Designing a nanobody against an Acidithiobacillus protein

A lone tyrosine sits on a strand of the target site, beside a lysine-rich helix. The target is the large polyvalent protein associated domain-containing protein of Acidithiobacillus, possibly just one domain of it. All structures and binding effects here are computed, and none is measured.

Target: MAIMTQEKKATIATELKKFMPKDWKYSLSVRHHSEIVMIIRSAPIDLLEASGHAGDKECRVSRYFRPAELFPKNPELAELFGKIKDALNLGNYDKSDVMTDYFDVGHYVDLRIGKWDKPFQIAA

Starting nanobody: QVQLQESGGGLVQAGSSLRLACAATGSTSGILGMGWYRQAPGKQRGMVAIIDPNGHTDYADSVKGRFTISRDNAKNTVYLQMNSLKPEDTATYYCHALADDEDDDDGDLEDYWGQGTQVTVSS

The predicted pose of the binder on its target:
């Protein structure tokens, strides 16, 4: 059974702080007691364009994304998002078996660039 | 808003111990972690130790085994016990808190800093 707590959120937040650029703005929240949600609200780089979503207000990054595929032309962003993925998955596991309809994950992860009612903004 | 007040710094001889304290006041319910950073002249501010609400800690390699961070949740206070001090530990030590607004899931994570306390270790 997937479980996300405020305590696990705090551990993830302090891990993110170790490497996240200081001029990026992002939020972190717990949804349905089972999911960690990270929304990147602004950065000095057009993340929507860099990820192939130019002109959009938001992008929900796949839970199984591969950083190099998300940013194929920007290895520094790919590396950073790899660290983000690792931090969001701290203490996580996936013991699911689709052959038997057995689903056992530690928690779910929802990473977004922007939000529909508060779009991503390029910082000055 | 979170306010941080450091205390416990001073001038000591190499090999001595000091205990720093940092009291948090204001909107402390949103604190996700607290810690200590330090900055020597001409250097960038660097992490020394951090502690989360679960009591998980992490330390810079240069202080492991000598420094211990701890927390008193009843007083919203963190401590840094610094043993076996070296001249290289000389720096301004800053308390840090990482916090959000519990009432706003869309609120950004924010860094809060104290004014700093000087630690000087003489040989």
């Amino acid at each position: 059974m997937a479980i996300m707590t405020q305590e696990k959120k705090a551990t993830i937040a302090t891990e993110l702080k170790k490497f996240m650029p200081k001029d990026w703005k992002y939020s972190l929240s717990v949804r349905h007691h089972s999911e960690i949600v990270m929304i990147i609200r602004s950065a000095p780089i057009d993340l929507l364009e860099a990820s192939g979503h130019a002109g959009d207000k938001e992008c929900r990054v796949s839970r199984y994304f591969r950083p190099a595929e998300l940013f194929p032309k920007n290895p520094e962003l790919a590396e950073l998002f790899g660290k983000i993925k690792d931090a969001l998955n701290l203490g996580n596991y996936d013991k699911s078996d689709v052959m038997t309809d057995y689903f056992d994950v530690g928690h779910y992860v929802d990473l977004r660039i922007g939000k529909w009612d508060k779009p991503f903004q390029i910082a000055a | 808003q979170v306010q941080l007040q450091e205390s416990g710094g001073g001038l000591v001889q190499a090999g001595s111990s000091l205990r720093l304290a940092c009291a948090a006041t204001g909107s402390t319910s949103g604190i996700l972690g607290m810690g200590w950073y330090r900055q020597a002249p001409g250097k960038q501010r660097g992490m020394v130790a951090i502690i989360d609400p679960n009591g998980h800690t992490d330390y810079a390699d240069s202080v492991k085994g000598r420094f211990t961070i701890s927390r008193d949740n009843a007083k919203n206070t963190v401590y840094l016990q610094m043993n076996s001090l070296k001249p290289e530990d000389t720096a301004t030590y800053y308390c840090h808190a990482l916090a959000d607004d519990e009432d706003d899931d869309d609120g950004d994570l924010e860094d809060y800093w104290g004014q700093g306390t000087q630690v000087t270790v003489s040989s």

Residues are numbered sequentially along each chain, without antibody numbering. Every edit is to the nanobody.

1. What does G to L at position 33 do? It is predicted to diminish binding sharply. This CDR1 glycine only grazes the target's T14, and with leucine no reliable complex emerges. There may be too little room for a large side chain.

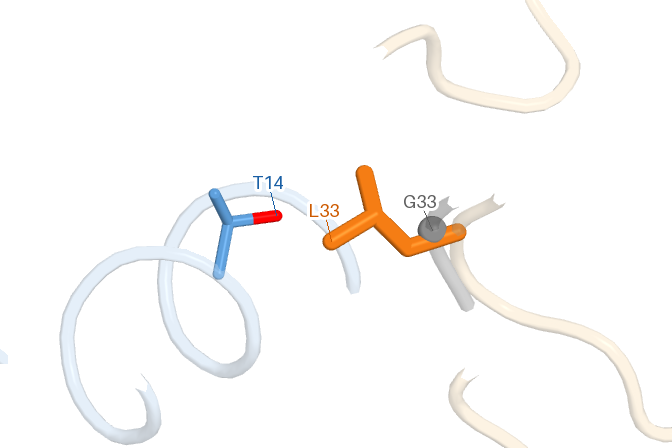
G to L at position 33 near target T14, with the old side chain gray, the new one orange and target residues blue. These views use one predicted model apiece and draw its polar contacts as dashes; a bond that most other predictions lack is treated as absent in the text.

2. How do L to H at position 32 and D to E at position 100 fare together? Predicted binding is greatly diminished. The CDR1 leucine rests against the target's K9, A10 and A13, while the CDR3 aspartate forms a salt bridge with K9. The variant has no dependable pose. Polar histidine may suit the alanines poorly, but this step cannot separate the edits.

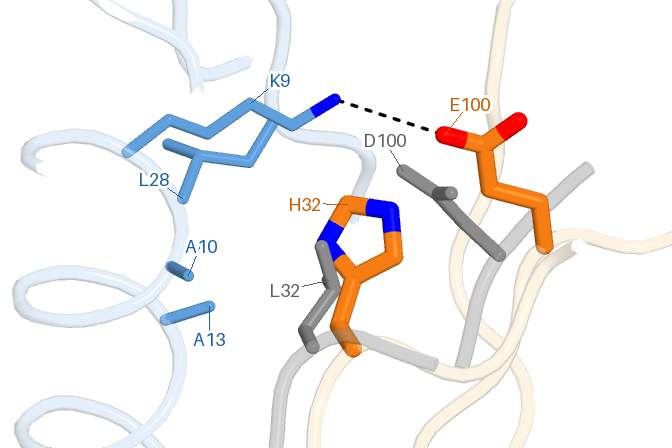
L to H at position 32 and D to E at position 100, with target K9, A10, A13 and L28.

3. What about D to T at position 58? The prediction is for much diminished binding. This CDR2 aspartate lies against the target's K18 and pairs with its charge. Neutral threonine cannot make that salt bridge, which may be why the variant finds no clear placement.

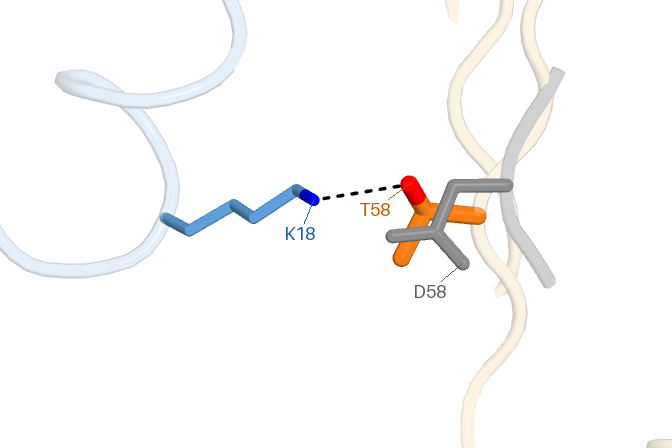
D to T at position 58, with target K18.

4. What follows from L to P at position 98? Modelled binding diminishes steeply. The CDR3 leucine touches the target's A13, whereas the proline variant docks with no certainty. Proline restricts the backbone and lacks an amide hydrogen, so it may distort the base of the loop.

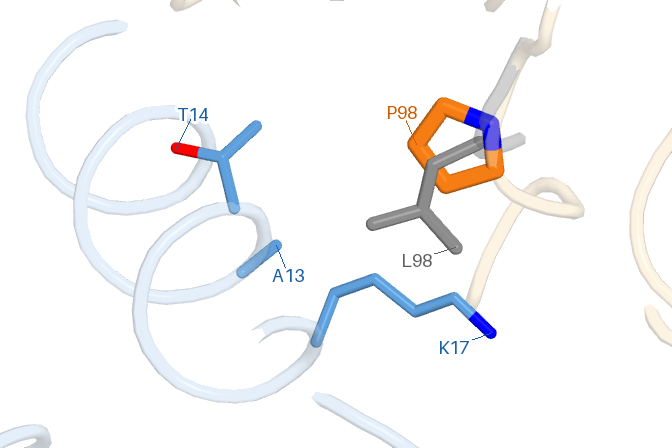
L to P at position 98, overlaid on the earlier pose, with target A13, T14 and K17.

5. Does A to S at position 99 matter? It is predicted to leave binding about unchanged. Neither residue keeps a contact with the target at this CDR3 position, so the hydroxyl apparently has little to offer. The starting nanobody remains the best design so far.

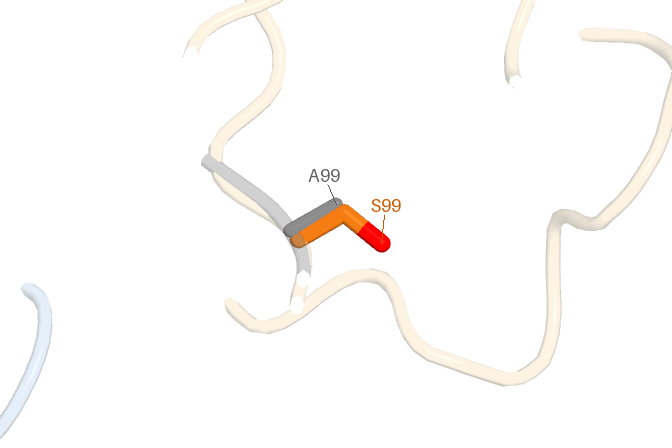
A to S at position 99, with no target residue close enough to show.

6. What comes of N to Y at position 54 with D to E at position 100? The pair is predicted to boost binding, and both edits are kept. The CDR2 asparagine hydrogen-bonds to the target's T11 and the backbone of E7. Tyrosine instead lies across Q6, E7 and A10, its broad ring plausibly covering more of the helix. Nearby, the nanobody's H56 gains a hydrogen bond to target E7, while its D52 loses one to target T11.

The glutamate preserves the salt bridge to target K9. Neither edit is tested alone, but glutamate's acceptance here casts suspicion on the histidine in step 2.

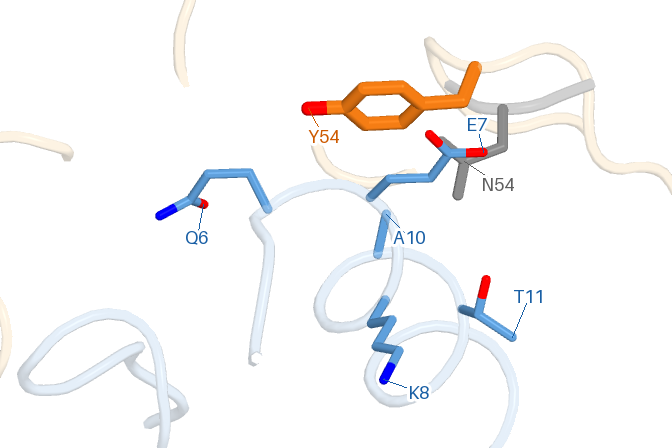
N to Y at position 54, with target Q6, E7, K8, A10 and T11.

7. How does D to G at position 108 fare? Computed binding is diminished. This CDR3 aspartate leans on the target's K25 and Y26 and forms a salt bridge with R41, while glycine merely brushes that area. The nanobody's D104 picks up a bridge to R41, so the cost may lie in lost packing or a looser loop.

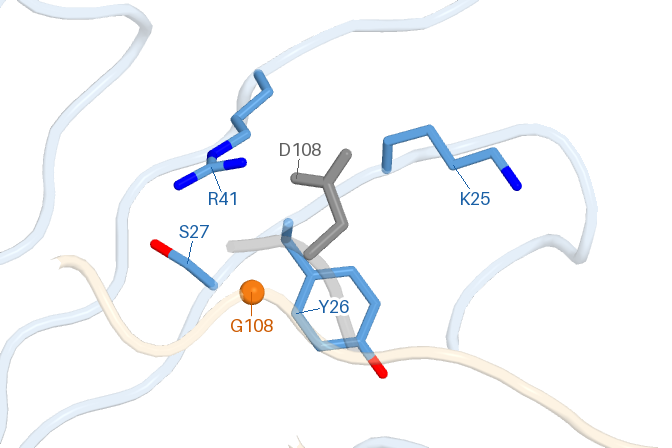
D to G at position 108, with target K25, Y26, S27 and R41.

8. And G to F at position 107? It is predicted to diminish binding greatly. The CDR3 glycine skims the target's Y26, S27 and R41. Phenylalanine only grazes S27, and the nanobody's neighboring D108 loses contact with target K25. The loop may need glycine's small size or backbone freedom here.

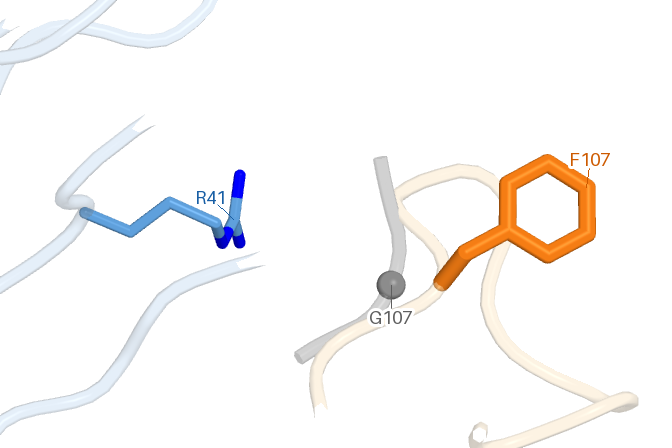
G to F at position 107, with target R41.

9. What does L to V at position 98 bring? It gives a predicted boost to binding and joins the best design so far. Leucine now touches the target's A13 and K17, and valine keeps only K17. However, the nanobody's M47 and I50 gain contact with target K18, and I50 also meets T14. A shorter side chain may let the helix settle closer, without the backbone constraint of proline.

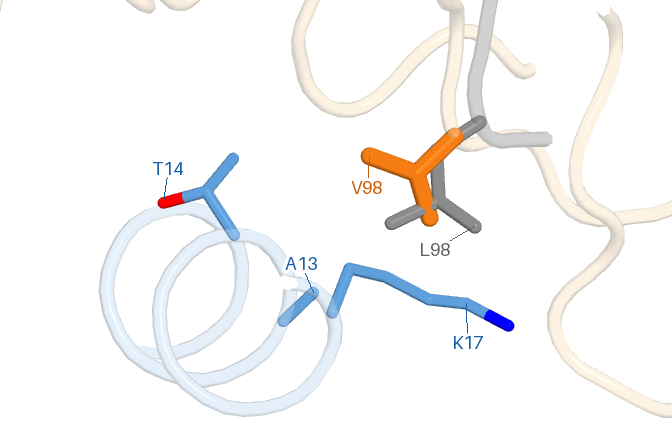
L to V at position 98, with target A13, T14 and K17.

10. What happens with Y to N at position 54 plus H to N at position 56? A large drop in binding is predicted. N54 regains its hydrogen bond to the backbone of target E7 but gives up the ring's contacts with Q6 and A10. Also in CDR2, H56 hydrogen-bonds to target E7 and T11, whereas N56 scarcely reaches T11. Some of the starting contacts return, apparently without making up for these losses.

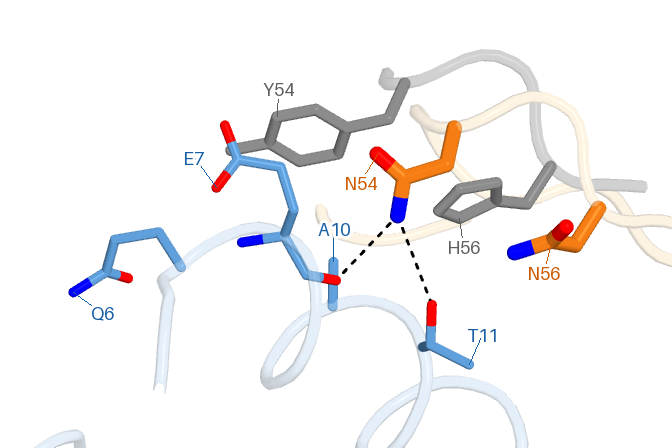
Y to N at position 54 and H to N at position 56, with target Q6, E7, A10 and T11.

11. Where do D to N at position 108 and D to K at position 111 lead? Together they are expected to diminish binding severely. These CDR3 aspartates pair with the target's R41 and K17, respectively, and the variant has no trustworthy pose. Both negative charges vanish, and the new lysine could repel K17, though neither edit can be singled out.

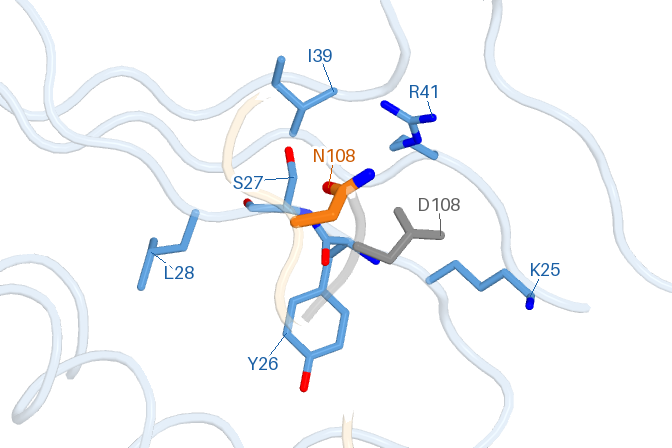
D to N at position 108, overlaid on the earlier pose, with target K25, Y26, S27, L28, I39 and R41.

12. Does E to L at position 102 make a difference? Predicted binding stays roughly level, and the edit is not kept. Neither side chain engages the target consistently, suggesting that this CDR3 charge contributes little.

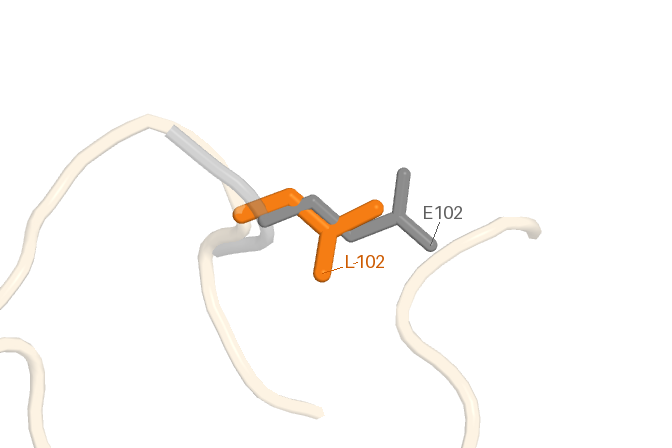
E to L at position 102, with no target residue near enough to draw.

13. How about Y to E at position 54 with D to F at position 105? Binding is predicted to diminish heavily. The tyrosine covers the target's Q6, E7 and A10, while the CDR3 aspartate has no lasting contact at this stage. No convincing complex forms. Glutamate removes the ring and may repel E7, but the phenylalanine could also be responsible.

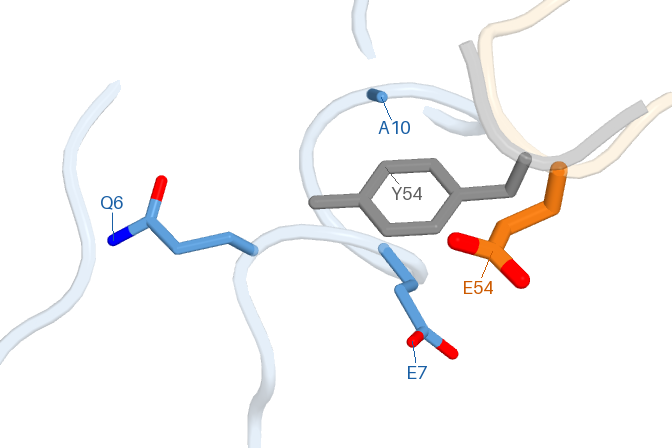
Y to E at position 54, with target Q6, E7 and A10.

14. What does H to N at position 56 do alone? Modelled binding holds about steady, and histidine stays. Asparagine keeps a hydrogen bond to the target's E7, though it loses the one to T11. This suggests that the drop in step 10 comes from removing the tyrosine, alone or in combination with this edit.

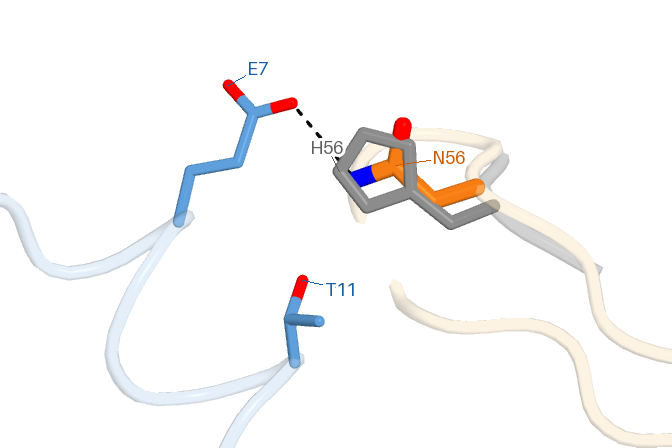
H to N at position 56, with target E7 and T11.

15. What is the effect of D to L at position 108? It is predicted to boost binding and is kept. Leucine gives up the salt bridge to the target's R41 and the contact with K25, but fits against Y26 and R41. The nanobody's D104 now pairs with R41, and its D106 gains a backbone hydrogen bond to target S27. Glycine brings those same two gains in step 7, so leucine's advantage probably lies in its nonpolar bulk.

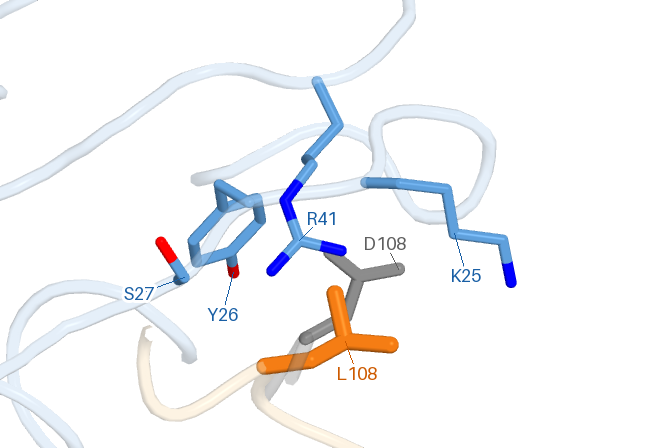
D to L at position 108, with target K25, Y26, S27 and R41.

The best design overall carries N to Y at position 54, L to V at position 98, D to E at position 100 and D to L at position 108. Its interface is modelled with confidence, and its predicted binding is far stronger than at the start.

Final nanobody: QVQLQESGGGLVQAGSSLRLACAATGSTSGILGMGWYRQAPGKQRGMVAIIDPYGHTDYADSVKGRFTISRDNAKNTVYLQMNSLKPEDTATYYCHAVAEDEDDDDGLLEDYWGQGTQVTVSS

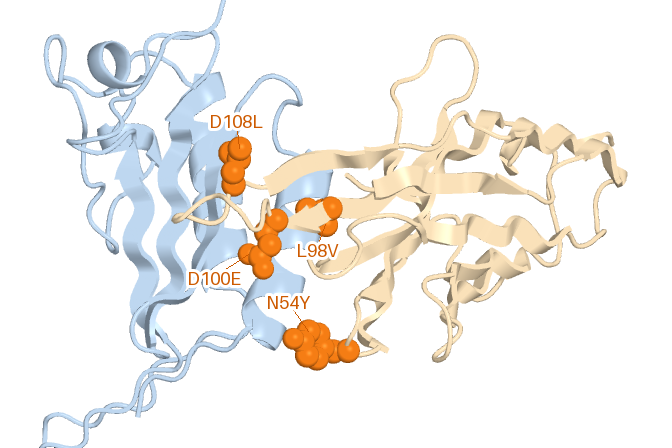
The final complex, with the target pale blue, the nanobody pale orange and side chains that differ from the start as orange spheres.

So what does this target want from a binder? Along the helix, the predictions favor an aromatic ring at nanobody position 54 over target Q6, E7 and A10, leucine at 32 against the alanines, and compact valine at 98 beside K17. Position 56 accepts histidine or asparagine as a hydrogen-bond partner for E7. On the strand, they favor leucine at 108 against target Y26 and R41, while the nanobody's G107 and L109 make backbone hydrogen bonds to target L28 and Y26.

Acidic side chains meet the target's positive charges: nanobody D58 pairs with K18, E100 with K9, D111 with K17, D104 with R41, and D106 with R41, K115 and K118. Not all of these are tested individually. The predictions argue against bulk at glycines 33 and 107, proline at 98, glycine at 108 and loss of the acid at 58, while the edits tried at 99 and 102 matter little.